# Mutations in a nanobody directed at acyl carrier protein

The target was the acyl carrier protein of Corticibacter populi. The modelled site comprised neighbouring helices and an adjoining loop, where aliphatic side chains lie among acidic and polar ones.

Target sequence: MTHEQQIRLIAAETMGVPVSEVSDDTQITDWRHMTIINDETCIALQINISASDAAQCRTVGDYIALVRGKR

Starting nanobody (VHH): QVQLQESGGGLVQAGGSLRLSCAASGIIISKLAPAWYRQTPGKQRERIAIILRIGYKFYVDSVKGRFTISRDDAKNTMYLQMNSLIPEDTAVYYCNLAVRTGNVREDFWGRGTQVTVSS

Computed backbone of the complex, before any changes:
């Protein structure tokens, strides 16, 4: 499973939607969801991304790009 | 007070199997991400298996297909089934629970159990 696939699964579970409905354009409008997505992703991928950096993301695609750039 | 206690380690012949257990008290594992680490002398502790809170399992390549992480929420216990053991698996094995909340990461560690695989 790729890191991108893992992020999509975490986002889907956090937002309460099927992973099939998660695309790069999927909005993360609730800041509490963004916090949880980032915390779980950091544990899963053994990386550290600050809450302030994650908060700049508007979509799942934005977050995937952030993760790719911080590794 | 949070305590994690490993058991099930020991000496085993190459090709054999062991099952490690880690009982948790003072914390509920079903709400966290259980993990197993191992460490050989002179090296950093390596995470070899984890169950994410969402239920997915990840393994490092060196143990994939041979080791299985699991949990029993009713017993508040996590497990590592180790099959097809090789001498390179010799290490101290640690259970771990981690939580991260808004940049704050907290780790809870067991004391470790020695696994020795003889050729």

All structures and binding outcomes described here were computed rather than measured. Residues are numbered sequentially along each chain, not by an antibody scheme, and all mutations were in the binder.

Initially, the binder's CDR2 lay against the target's N-terminal region, Glu40 and Ala44, while CDR3 reached the stretch from Asp39 to Ala51. Framework Arg47 hydrogen-bonded to the backbone of target Ile43 and Ala44.

## Round 1: Y56K and F58R

The predicted consequence of Y56K and F58R for complex formation was a large loss. In CDR2, Tyr56 had rested against target Leu9, and Phe58 against Met1 and Gln6. The variant could not be placed reliably, perhaps because two positive charges suited this partly nonpolar surface poorly. The starting design was retained.

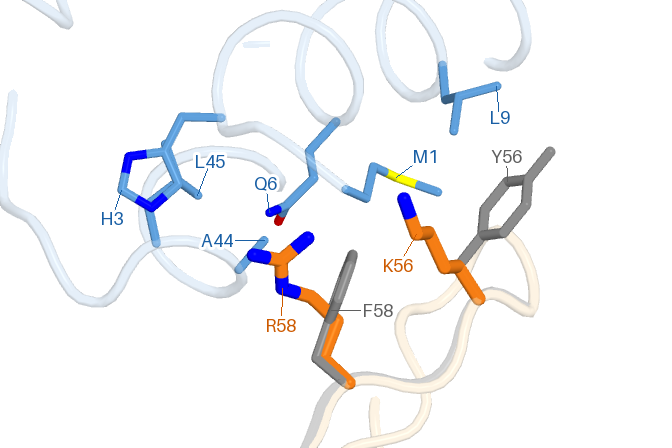
Y56K and F58R overlaid on the earlier pose near target Met1, Gln6 and Leu9, with old side chains gray, new ones orange and target residues blue. Only one of the repeated predictions is pictured each time, with dashes for its possible hydrogen bonds; the text follows the consensus of the predictions, so the two can differ.

## Round 2: R53W and R100Y

Applied to the starting design, R53W and R100Y strongly disfavored predicted binding and were discarded. Arg53 in CDR2 and Arg100 in CDR3 had formed salt bridges with target Glu40 and Asp39, respectively. No dependable pose emerged, which may reflect the lost charges, the aromatic bulk or both.

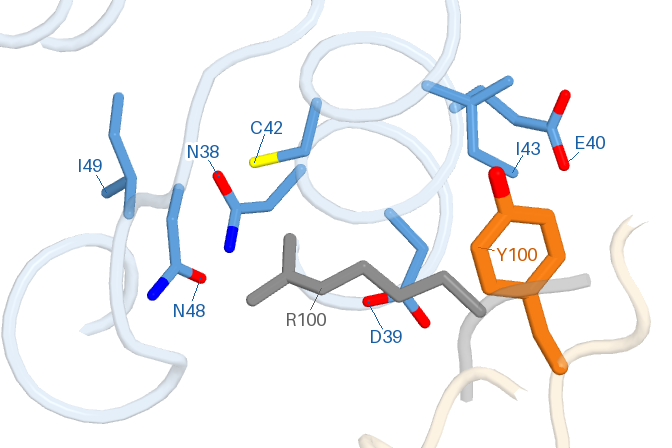
R100Y overlaid on the earlier pose near target Asp39, Cys42, Ile43 and Asn48.

## Round 3: V99A and T101D

When V99A and T101D were introduced into CDR3, predicted binding improved, making this the best design so far. Val99 had lacked a stable contact, and Ala99 only grazed target Ile43. Asp101 put a negative charge near target Asp39, which Thr101 had brushed. Elsewhere, binder Leu52 and Phe58 gained packing against target Ile43 and Ala44, respectively, while binder Asn103 left target Ser50. The added packing may have outweighed the charge repulsion.

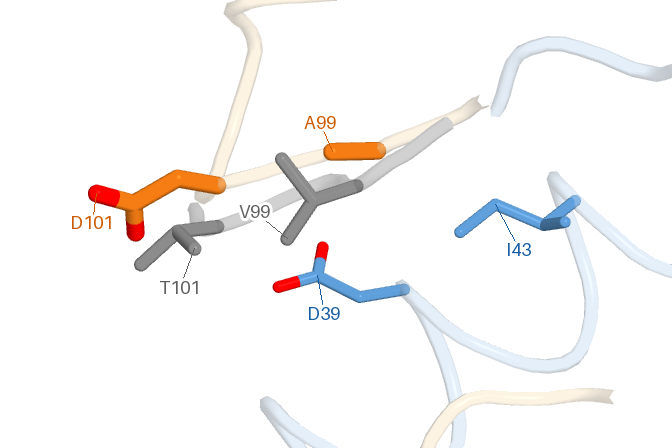
V99A and T101D beside target Asp39 and Ile43.

## Round 4: I54T and R100K

I54T and R100K brought a loss in predicted binding and were not kept. In CDR2, Thr54 still met target Glu13 and Glu40, but lacked isoleucine's contact with Ile10 and its backbone hydrogen bond to Glu40. Binder Lys100 preserved the salt bridge to target Asp39 but not the hydrogen bond to Asn48. Either loss could have contributed.

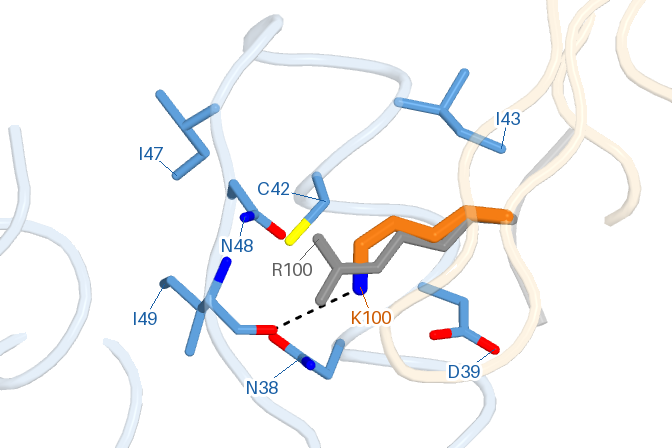
R100K beside target Asp39, Ile43, Asn48 and Ile49.

## Round 5: F58Y and N103H

F58Y and N103H were roughly neutral for modelled binding and were not adopted. Binder Tyr58 kept the contact with target Gln6 and exchanged Ala44 for Met1. In CDR3, His103 gave up asparagine's hydrogen bond to the target Ala51 backbone and only skimmed Asp39, suggesting that this bond was dispensable.

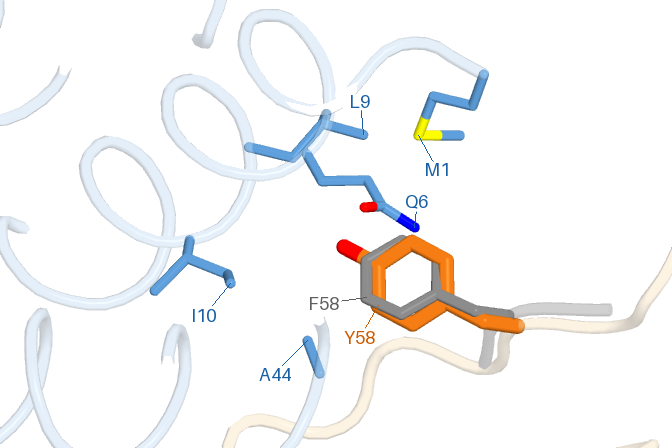
F58Y beside target Met1, Gln6 and Ala44.

## Round 6: R53T and D101E

With R53T and D101E, predicted binding weakened sharply, and both were dropped. Binder Thr53 hydrogen-bonded to target Glu40 but could not reproduce arginine's salt bridge. Binder Glu101 had only marginal contact with target Asp39, to which Asp101 had been close. The lost charge pairing seemed the likelier cause, although it was not isolated.

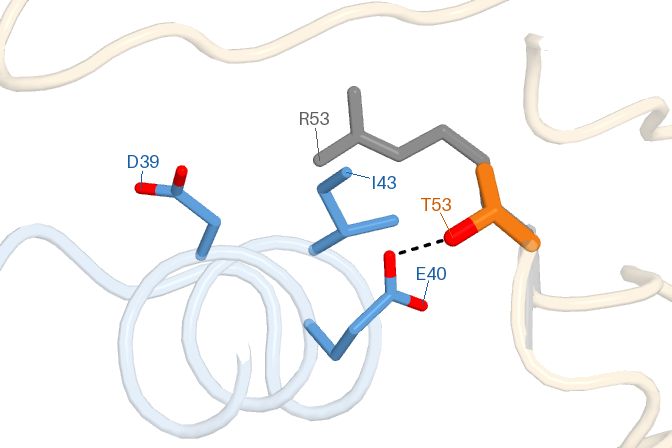
R53T beside target Asp39, Glu40 and Ile43.

## Round 7: Y56I and R100N

The computed effect of Y56I and R100N was a large gain in binding, and the variant became the best design so far. Binder Tyr56 had contacted only target Leu9, whereas Ile56 also reached Ile10 and Glu13. Binder Asn100 stayed against target Asp39 and Ile43, replacing the salt bridge with a hydrogen bond and losing arginine's contacts with Cys42, Asn48 and Ile49.

Binder Gly102 and Asn103 lost their hydrogen bonds to the target, and Asp101 moved clear of target Asp39. A closer fit of branched isoleucine to the first helix, or reduced repulsion, could explain the gain, but neither mutation could be credited alone.

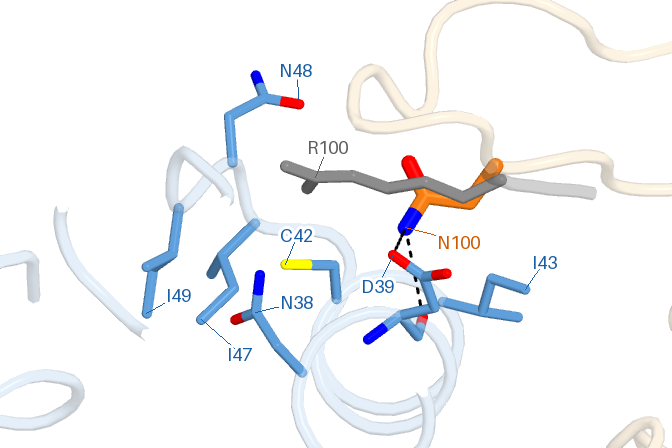
R100N beside target Asp39, Cys42, Ile43 and Asn48.

## Round 8: L52M and I54N

Applied to the best design so far, L52M and I54N strongly disfavored predicted binding and were rejected. In CDR2, Leu52 had nestled among target Ile10, Glu40, Ile43 and Ala44, with Ile54 covering target Ile10, Glu13 and Glu40. The variant had no reliable pose, suggesting that flexible methionine and polar asparagine together substituted poorly for the branched hydrophobic pair.

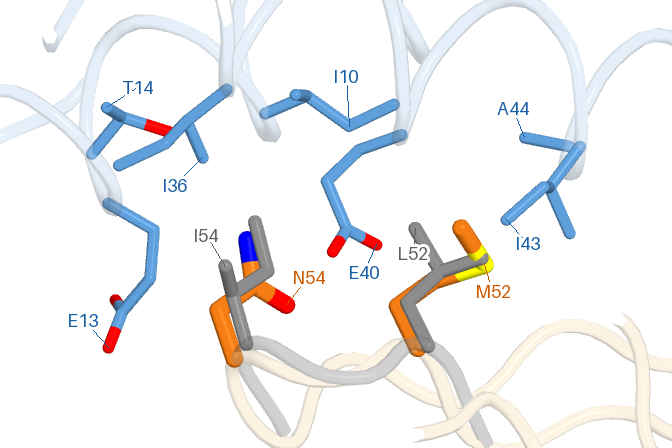
L52M and I54N with target Ile10, Glu13, Glu40, Ile43 and Ala44.

## Round 9: R53N and G102H

Introducing R53N and G102H weakened modelled binding, so neither was retained. Binder Asn53 hydrogen-bonded to target Glu40, but arginine's salt bridges, which by then involved both Asp39 and Glu40, were gone. In CDR3, His102 lost glycine's faint contact with target Asp39, and binder Asn100 stopped packing there. This was again consistent with a benefit from positive charge at position 53.

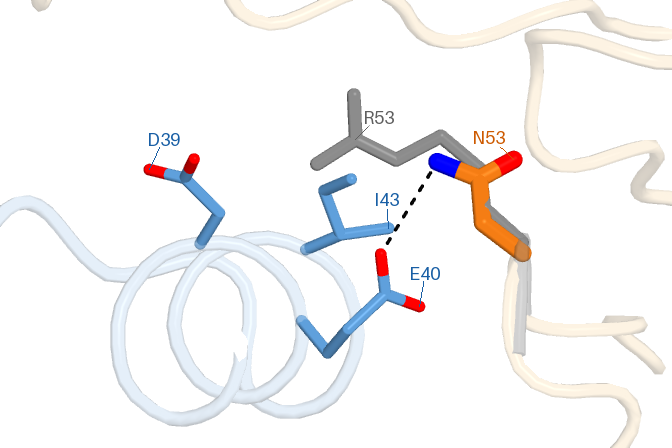
R53N beside target Asp39, Glu40 and Ile43.

## Round 10: L52Y and I56V

L52Y and I56V produced a large predicted loss in binding and were discarded. The nanobody took a different pose, with its Tyr52 against target Ile36 and hydrogen-bonded to Glu40, and its Val56 against target Thr14 and Ile36. Both positions had left target Ile10, possibly because tyrosine did not fit the space leucine had occupied.

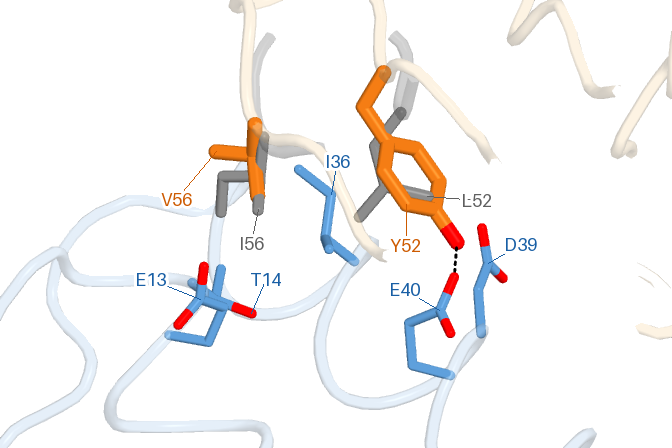
L52Y and I56V near target Thr14, Ile36 and Glu40, with the old binder overlaid on the new pose.

## Round 11: N103G and E106T

N103G and E106T, both in CDR3, favored predicted binding and gave a new best design so far. Neither original residue had a persistent target contact; Gly103 grazed target Asn48 and Ile49, and Thr106 remained out of contact. Binder Asn100 shifted its packing from target Asp39 to Cys42 and gained a hydrogen bond to Asn48, although binder Asp101 again approached target Asp39. Glycine may have let the loop settle, and removing a negative charge may have suited the acidic site.

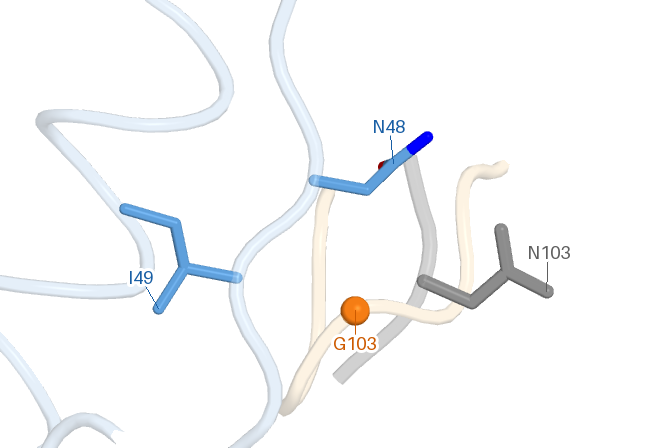
N103G beside target Asn48 and Ile49.

## Round 12: P34V and K57I

With P34V in CDR1 and K57I in CDR2, predicted binding stayed about the same, and the pair was not carried forward. Neither position engaged the target steadily before or after, which probably explains the result. Binder Asn100 traded its hydrogen bond to target Asn48 for packing against Asp39.

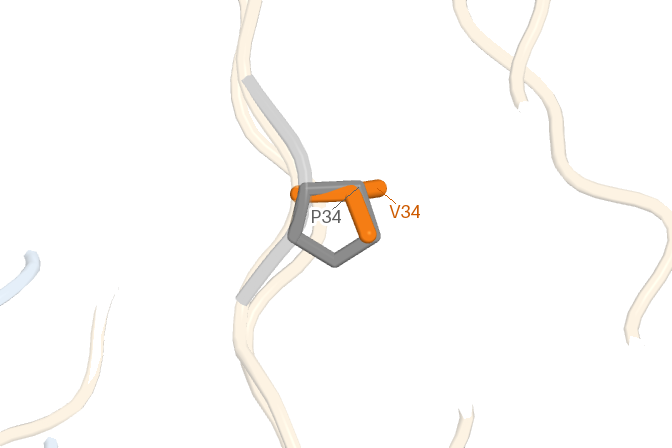
P34V, with no target residue near enough to be drawn.

## Round 13: N100Y and G102T

The modelled consequence of N100Y and G102T was a loss in binding, and both were dropped. Binder Tyr100 covered more target residues and hydrogen-bonded to the Ile49 backbone, but lost asparagine's bonds to Asn48 and the Ile47 backbone. Binder Thr102 lacked the backbone hydrogen bond that glycine had regained with target Asp39. Broader packing apparently did not compensate.

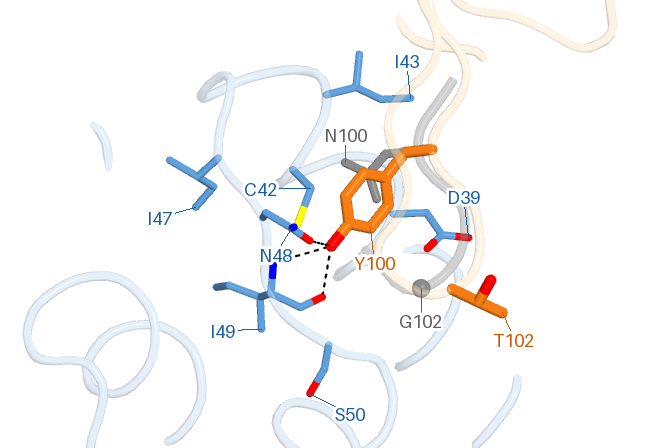
N100Y and G102T beside target Asp39, Ile47, Asn48 and Ile49.

## Round 14: A98L and D101L

A98L and D101L in CDR3 disfavored predicted binding and were not kept. Leu98 pressed against target Ile43, which alanine had scarcely reached. Leu101 removed the like charge near target Asp39, and binder Arg53 gained a salt bridge there. However, binder Asn100 lost its contacts with target Cys42, Ile43 and Asn48, so the leucines may have displaced a more useful neighbour.

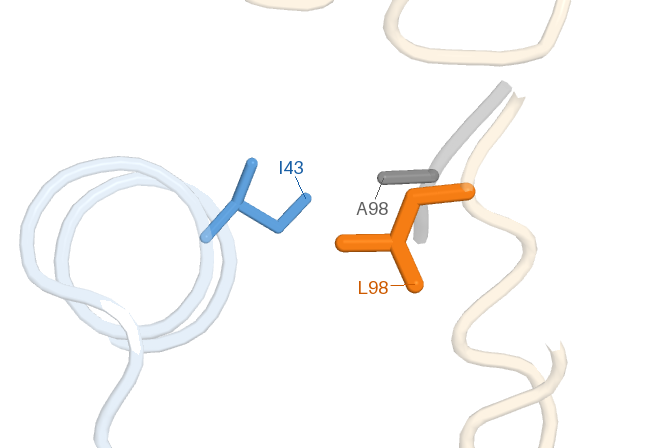
A98L beside target Ile43.

## Round 15: N100W and G103M

When N100W and G103M were introduced, computed binding weakened, and the variant was set aside. Binder Trp100 lay across target Asp39, Cys42, Ile43 and Asn48 without asparagine's hydrogen bonds, and Met103 lost glycine's light contact with the target loop. Binder Gly102 also lost its bond to target Asp39. These losses seemingly outweighed new packing of binder Phe58 against target Ile10 and relief of the repulsion at binder Asp101.

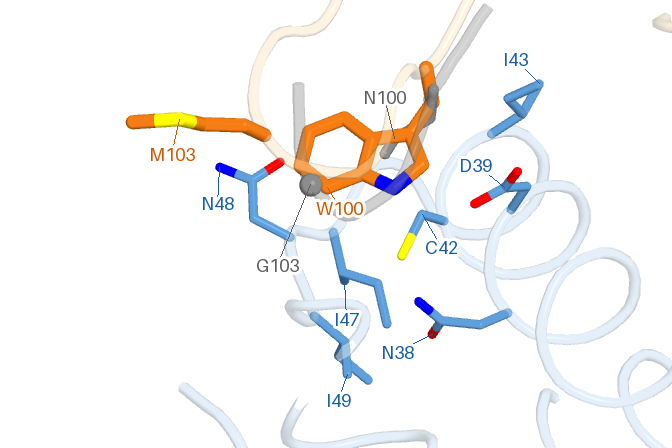
N100W and G103M beside target Asp39, Cys42, Ile43 and Asn48.

## Round 16: L52R and N100W

L52R and N100W caused a large loss in predicted binding and were rejected. In a shifted pose, binder Arg52 formed salt bridges with target Glu13 and Glu40 but abandoned leucine's contacts with Ile10, Ile43 and Ala44. Binder Trp100 lay against target Ile36 and Asp39, without asparagine's bonds to the loop. Framework Arg47 exchanged its bonds to the target backbone for a salt bridge with Glu40. The new charge pairs apparently could not replace the original fit.

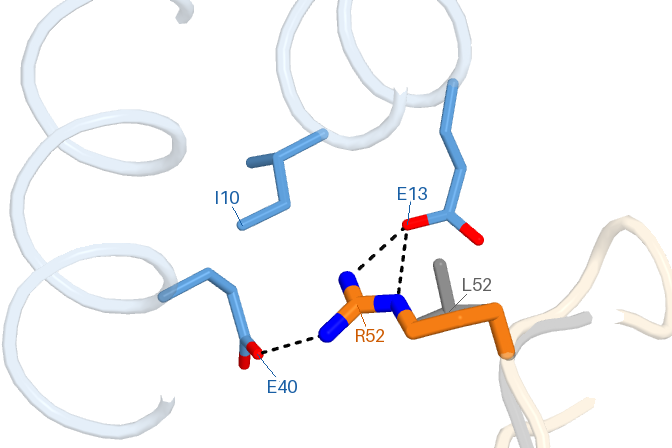
L52R near target Ile10, Glu13 and Glu40, with the old binder overlaid on the new pose.

## Final design: Y56I, V99A, R100N, T101D, N103G and E106T

The best design overall came from round 11 and carried the mutations of rounds 3, 7 and 11. Its predicted binding was far better than that of the starting nanobody, and its interface was modelled with confidence.

Final sequence: QVQLQESGGGLVQAGGSLRLSCAASGIIISKLAPAWYRQTPGKQRERIAIILRIGIKFYVDSVKGRFTISRDDAKNTMYLQMNSLIPEDTAVYYCNLAANDGGVRTDFWGRGTQVTVSS

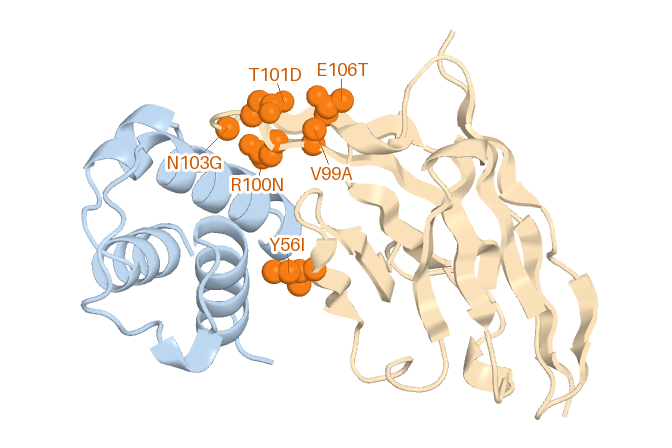
The final complex, with the target pale blue, the binder pale orange and side chains that differ from the start as orange spheres.

## What this target wants from a binder

Because mutations came in pairs, preferences at single positions remain inferences. The predictions favored branched aliphatic side chains in CDR2, with Leu52, Ile54 and Ile56 converging on target Ile10, and Leu52 also covering target Ile43 and Ala44. Alongside these, they favored positively charged Arg53 facing target Glu40 and an aromatic ring at position 58. Framework Arg47 and Tyr37 added hydrogen bonds to the target backbone and Gln46, respectively, although neither was varied.

In CDR3, the predictions favored small residues: polar Asn100 hydrogen-bonding to the target loop at Ile47 and Asn48, Gly102 offering its backbone to target Asp39, and Ala98 and Gly103 nearby. Asp101 was tolerated despite its acidic neighbour on the target.

The changes to avoid, as modelled, were charged or polar replacements in the hydrophobic part of CDR2, a large ring at position 52, removal of Arg53, and added bulk at positions 98, 100 and 102. Extra packing or salt bridges did not improve predicted binding when they came at the expense of these contacts.